Substitutions in a nanobody against an archaeal monooxygenase

The target is an archaeal antibiotic biosynthesis monooxygenase, or possibly one domain of it: MTITLIATMSIREGMMEDAKKALKEGVPKVLANEPGLLEYSPHTVGGKGNENLIIFYEIYKDQEAQKIHGENQRKFDFMHTFGRYVDRNVPVDFKFCSKIL

The starting nanobody, numbered sequentially along its chain, is: QVQLVESGGGLVQAGGSLRLSCAVSGRDLDPIFQGWFRQAPGKEREFVATIVVGFGLDLYADSVKGRFTISRDTAKNMVFLQMNSLKIEDTALYYCAVGAREGSGTSPDESSFRYWGQGTQVTVSS

Folding the sequences together gives this model.
């Protein structure tokens, strides 16, 4: 059974271009190294007031793939680099979801 | 079965330092939130700090920013809280807490933390 995660976080004022650069470099490496990670796509959010938001849309093949992803991120600098741009004064939201179809 | 065991509490003078440790054991669980709460006598339990696993983040309550540092040892499944420049107001029972890799949550909401330790007492004297 696949596992879907939607996570929302805010980027520090003035840091969005740096955050995008870090994601553009790091996300393909994650996907290349994690065959069980079926979807790993950060998105910007449209609309007034959402200029600093990034939403991660993630689909894992199973719980083992999810565990592998968490272990890899604890060992790798590129998500640590991205984390430096995150506004730590804004709560991080996450939702684990199930497909209806 | 997930178990959390805190250690490192004690009595310390104001301005001093302590380092709390939390050993996380049990089934193959890698919670998104791994952090610390505290409860002073007669008060509500309050958020102190958390690591957000998978995103390279650590979050802090305003009252502890710049003085406390959260960290983890991934190989040993341990979470630490380095507490510097301690104040009398930091006196509390400190709980290690972790969320699950399921459901939903918003850091630093207490309801997002599913598993809790028994707590370790920190007492700051003048």
């Amino acid at each position: 059974m696949t596992i879907t995660l939607i996570a929302t976080m805010s980027i520090r004022e003035g840091m969005m271009e740096d955050a995008k650069k870090a994601l553009k470099e790091g996300v393909p490496k994650v996907l290349a190294n994690e065959p069980g990670l079926l979807e790993y796509s950060p998105h910007t959010v449209g609309g007034k007031g959402n200029e600093n938001l990034i939403i991660f849309y993630e689909i894992y093949k199973d719980q083992e793939a999810q565990k592998i992803h968490g272990e890899n991120q604890r060992k790798f600098d590129f998500m640590h680099t991205f984390g430096r741009y995150v506004d730590r004064n804004v709560p991080v939201d996450f939702k684990f979801c199930s497909k209806i179809l | 079965q997930v178990q959390l065991v805190e250690s490192g509490g004690g009595l310390v003078q104001a301005g001093g330092s302590l380092r709390l440790s939390c050993a996380v054991s049990g089934r193959d669980l890698d919670p998104i939130f791994q952090g610390w709460f505290r409860q002073a006598p007669g008060k509500e339990r309050e958020f102190v700090a958390t690591i957000v696993v998978g995103f390279g983040l650590d979050l802090y309550a305003d009252s502890v920013k710049g003085r406390f540092t959260i960290s983890r040892d991934t190989a040993k499944n341990m979470v630490f809280l380095q507490m510097n420049s301690l104040k009398i107001e930091d006196t509390a029972l400190y709980y290690c807490a972790v969320g699950a890799r399921e459901g939903s949550g918003t850091s630093p909401d207490e309801s997002s933390f599913r598993y809790w330790g028994q707590g370790t007492q920190v007492t700051v004297s003048s």

All the structures and binding outcomes here come from a prediction model, not from experiment.

We begin with E102L in CDR3, which makes a far poorer predicted binder than the start. The glutamate only grazes target F96, and with leucine the model cannot place the nanobody reliably. So faint a contact does not explain the loss. The start remains our working design, the one we build on and compare against.

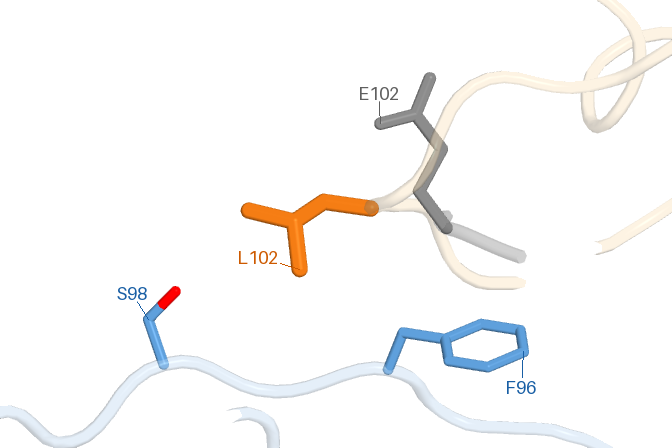
E102L near target F96 and S98, with the old side chain gray, the new one orange and target residues blue. Here and below, any dashes link polar atoms that lie close in one sampled model; a bond that most other predictions lack is treated as absent in the text.

Next come F33L in CDR1, L57H in CDR2 and G105S in CDR3, together inferior by the score. Originally, binder F33 rests against target F94, binder L57 meets target V86, and binder G105 makes a backbone hydrogen bond with target F94. The new pose is uncertain, though a smaller side chain and a more polar one may weaken those hydrophobic contacts.

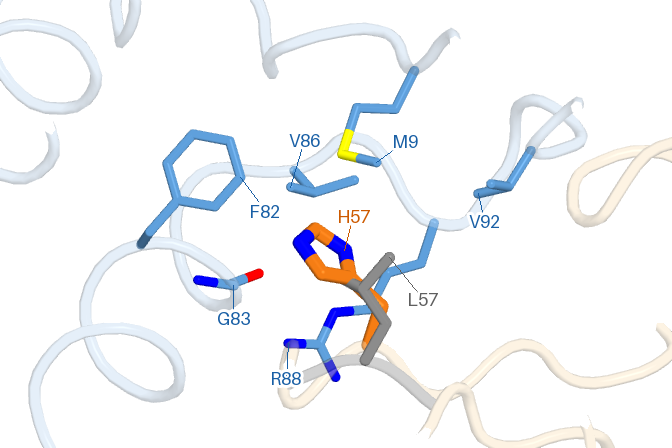
L57H, laid onto the earlier design's pose, near target F82, G83, V86 and R88.

With I32Y in CDR1, the score is essentially unchanged. Isoleucine lies against F94 and F96 on a target strand, and tyrosine keeps both while reaching target L5. There seems to be room for a ring, but no clear reward, so we keep isoleucine.

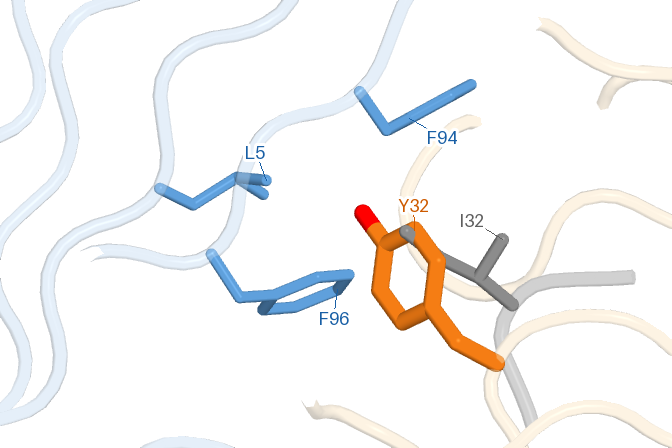
I32Y with target L5, F94 and F96.

Pair R101W with G103E in CDR3, and the design is much less likely to bind, by the model. The arginine had leaned on target Q66, and the glycine had bonded to target F96, backbone to backbone. No dependable pose emerges. Either bulkier replacement might disturb the loop, and we cannot separate them.

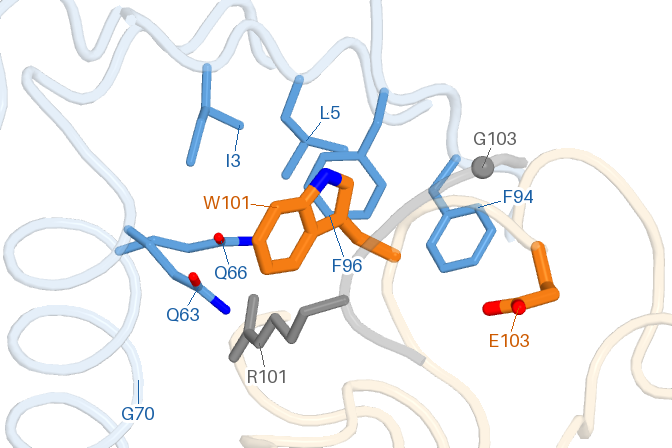
R101W and G103E, laid onto the earlier design's pose, near target Q66, F94 and F96.

I32V and F33A in CDR1 give a poorer predicted binder. Both original residues touch target F94, and the isoleucine also reaches target F96. The model is unsure where this variant sits, but shrinking both side chains plausibly leaves those aromatic rings less well covered.

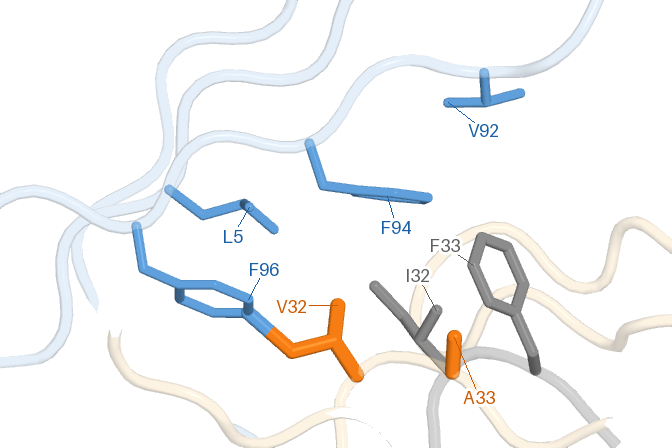
I32V and F33A near target F94 and F96.

The CDR3 prolines A100P and S107P are inferior by the score, too. The alanine only brushes target F94 and F96, whereas the serine pairs its backbone with target V92. Proline restricts the backbone and lacks an amide hydrogen, which could upset that pairing, although the pose is too uncertain to tell.

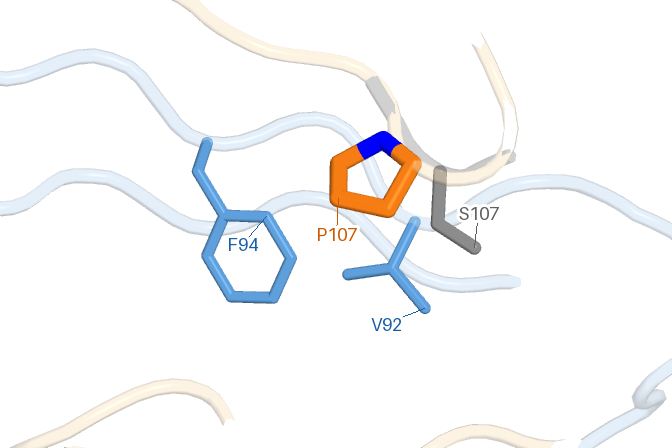
S107P near target V92 and F94.

Now take G103R, S104G and T106A, a CDR3 combination that is less likely to bind, by the model. The original residues follow the target strand, bonding to its F96, touching K95 and hydrogen bonding to D93, respectively. Alanine lacks threonine's hydroxyl and arginine adds bulk, but without a trustworthy pose these remain possible causes.

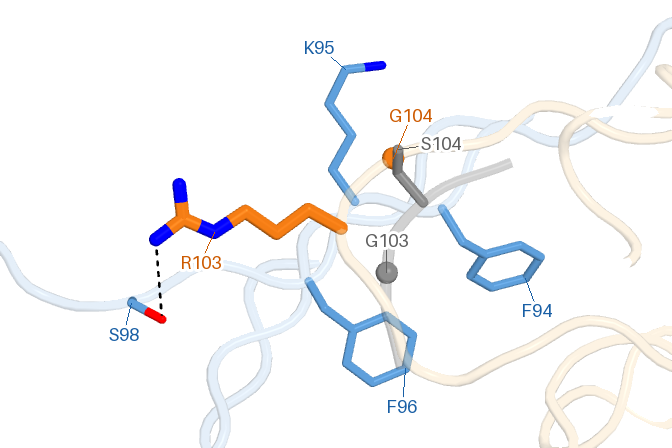
G103R and S104G near target F94, K95 and F96.

D30A in CDR1, with S104M and G105F in CDR3, scores as far inferior. Alanine cannot keep the aspartate's salt bridge to target R74, and large side chains arrive where the loop runs close to target K95 and F94. Crowding is plausible, but the model settles on no convincing arrangement.

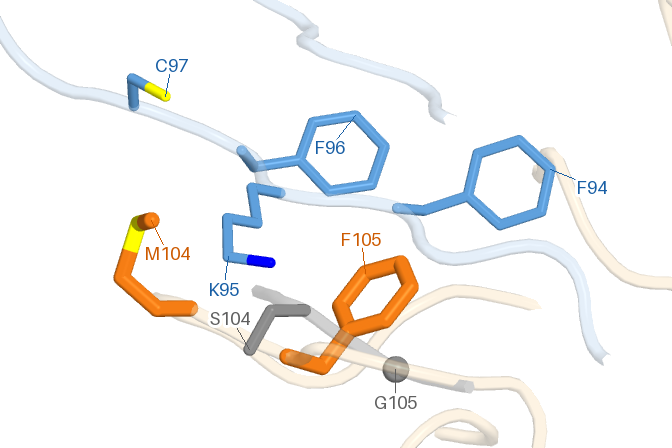
G105F and S104M near target F94, K95 and F96.

D30E, D58Q in CDR2 and S104G leave the design about as likely to bind, by the model. Binder E30 touches target Q63 instead of bridging to R74, and binder 58 still only skims target R88. Binder G104 gives up target K95, and the neighbouring backbone bond to target F96 disappears. Those contacts look dispensable here, though new ones between CDR2 and target F94 may compensate. We are still working from the start.

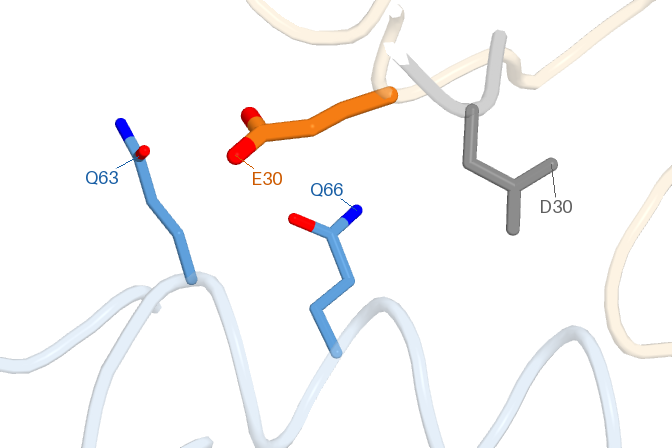
D30E near target Q63 and Q66, with the old binder laid onto the new pose.

G54E in CDR2 yields a better predicted binder. Glycine offered a backbone hydrogen bond to target Q73, while glutamate hydrogen bonds to H69 in the same helix, and binder R101 gains contact with target F96. The new carboxylate lies near target E58, so its polar contact apparently outweighs some repulsion. This becomes the working design.

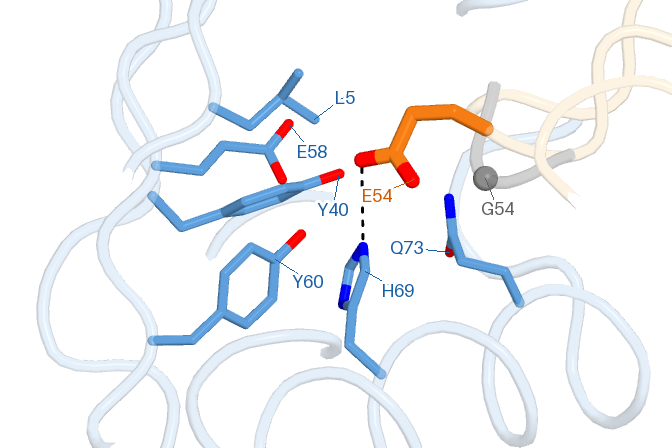
G54E among target Y40, E58, Y60, H69 and Q73.

Adding D30N, E102G and P108F produces a design superior by the score. Binder N30 trades the salt bridge with target R74 for contact with K67, and binder G102 remains marginal to the interface. Where proline met only target P91, phenylalanine spreads across the loop residues N89, V90 and P91. That broader coverage may help, although some CDR3 contacts are lost and no substitution is isolated. All three carry forward.

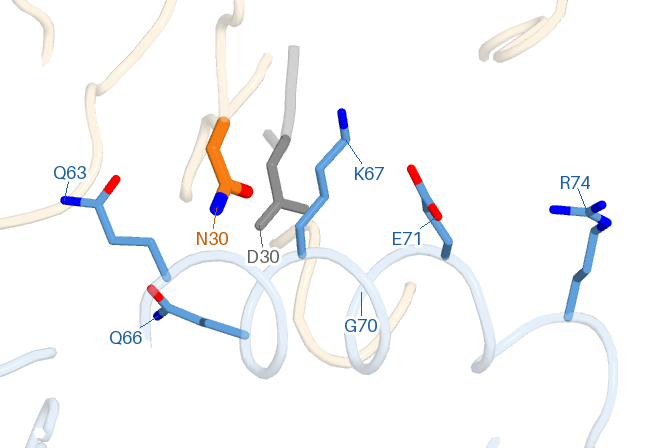
D30N near target Q63, Q66, K67 and R74.

For V52G in CDR2, with G105T and F108L, the result is a far poorer predicted binder. Removing the valine side chain abandons target V92 and F94, and binder L108 retains only target P91. Binder T105 keeps the backbone bond, but binder F55 loses target A7 and F94. Reduced hydrophobic contact is a reasonable explanation.

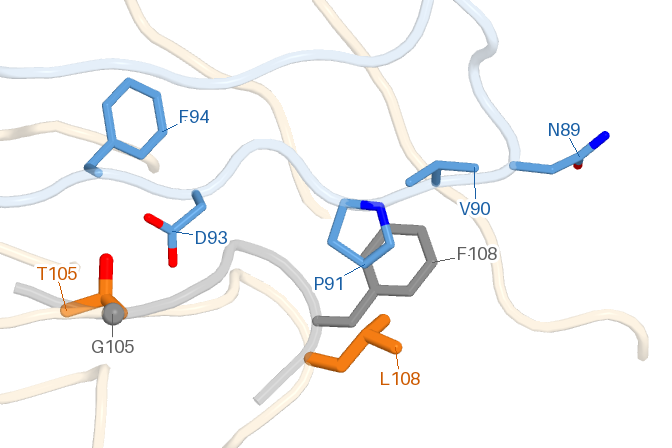
G105T and F108L beside target N89, V90, P91 and F94.

The combination D58Q, R101Y and S104R scores about level with the working design. By now binder D58 has a salt bridge to target R88, which glutamine forfeits. The tyrosine keeps target F96 and exchanges Q66 for I3, while the new arginine loses serine's hydrogen bond to the backbone of target F96. Gains and losses may cancel, and we retain none of these substitutions.

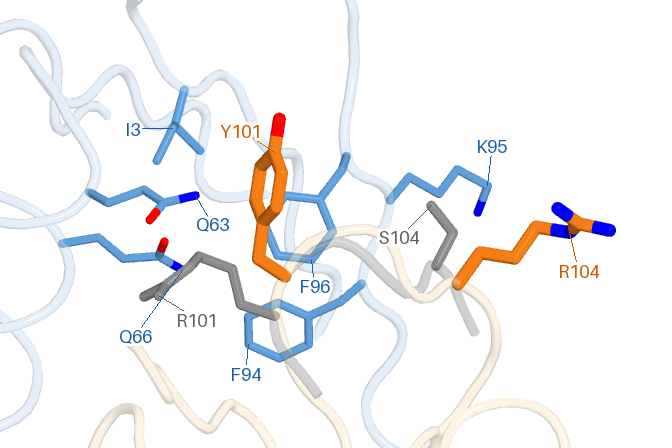
R101Y and S104R near target I3, Q66, F94 and F96.

With G56D in CDR2, R101F and G105A, the nanobody is more likely to bind, by the model. The aspartate makes fuller contact with target Q73 than glycine did. The phenylalanine keeps target Q66 and F96 and adds I3 and Q63, a partly hydrophobic patch that could suit a ring. The alanine preserves the backbone bond to target F94. Credit belongs to the set, which enters the working design.

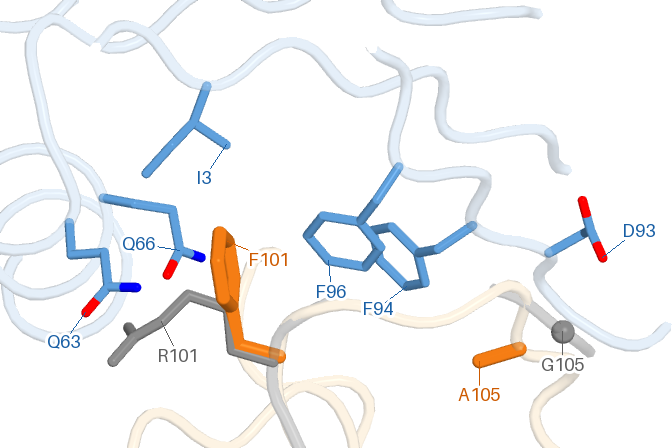
R101F and G105A near target I3, Q63, Q66, F94 and F96.

L29G in CDR1 and V52I make a better predicted binder again. The leucine had no consistent target contact, and glycine just grazes target Q63. Isoleucine meets target V92 and F94, as valine did, perhaps filling the space more snugly. Nearby, binder V53 and D56 gain target G70 and R74, respectively, although binder F101 loses target I3. The cause is unresolved, and both substitutions stay.

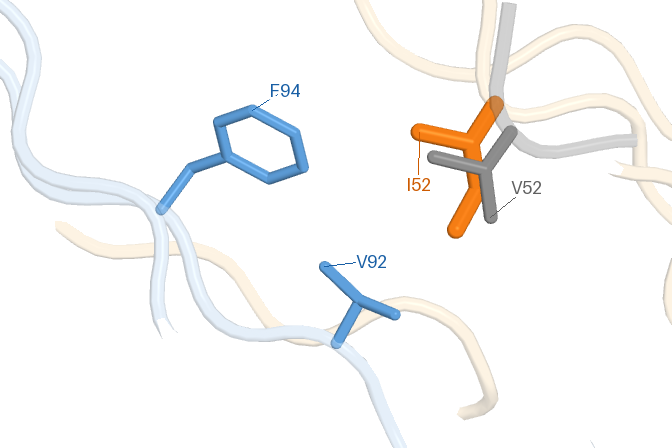
V52I against target V92 and F94.

F55I in CDR2, on its own, is far inferior by the score. Phenylalanine nestles among target A7, M9, F56 and F94, whereas isoleucine leaves them all and touches target F82. Binder N30 also loses its hydrogen bonds to target Q63 and Q66. Hydrophobicity alone seems insufficient: this pocket probably needs the ring's reach and flat shape.

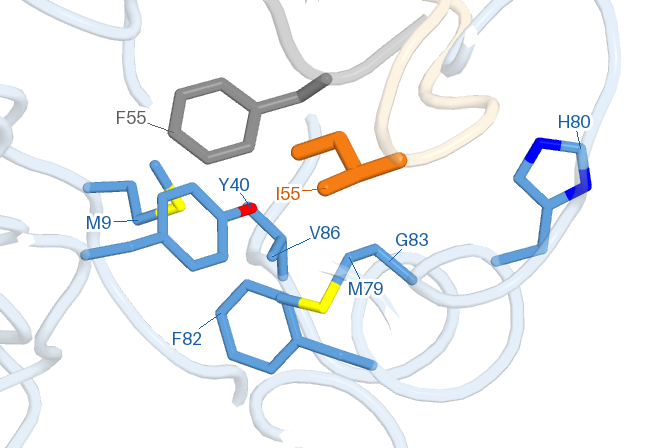
F55I near target M9, M79, F82 and V86.

I32L, A100L and G103E make the design less likely to bind, by the model. Binder L32 holds target F94 but loses F96, binder L100 finds no lasting partner, and binder E103 lacks glycine's backbone bond to target F96. Binder F101 gains contacts, but a looser hold around that strand may outweigh them. The working design stands.

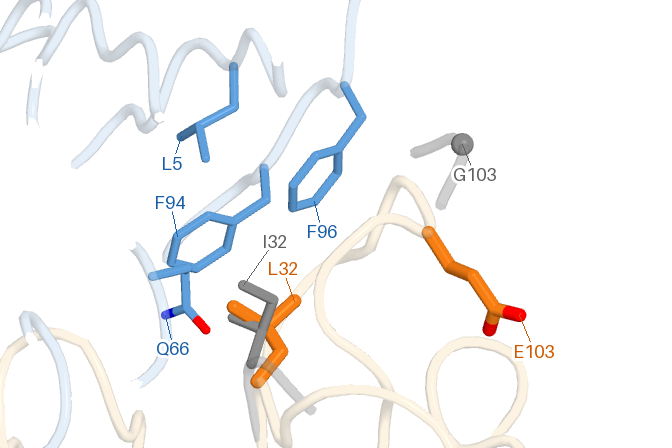
I32L and G103E near target F94 and F96.

The best design, a far better predicted binder than the start and with a confidently modelled interface, carries L29G, D30N, V52I, G54E, G56D, R101F, E102G, G105A and P108F: QVQLVESGGGLVQAGGSLRLSCAVSGRDGNPIFQGWFRQAPGKEREFVATIIVEFDLDLYADSVKGRFTISRDTAKNMVFLQMNSLKIEDTALYYCAVGAFGGSATSFDESSFRYWGQGTQVTVSS

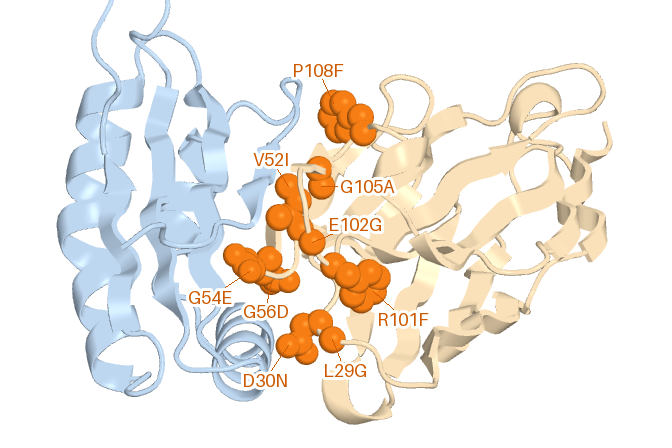
The whole final complex, with the target pale blue, the binder pale orange and side chains that differ from the start as orange spheres.

So what does this target want? The predictions favor hydrophobic coverage of its strands. Binder F55 fills the pocket at target A7, M9, F56 and F94, while binder I32, F33 and I52 gather around target F94. They also favor a CDR3 whose backbone pairs with target F96, F94 and V92 through binder G103, A105 and S107, followed by F108 across the target's N89 to P91 loop. Along the target helix, they favor polar partners: binder E54 for H69 and Q66, N30 for Q63 and Q66, and D56 beside Q73 and R74.

The clearest things to avoid are isoleucine at binder 55 and leucine at 102. Shrinking the hydrophobic side chains, adding CDR3 prolines, replacing G103 or going beyond alanine at 105 also accompanies poorer predictions, but those substitutions always came in groups, so the individual warnings are less certain.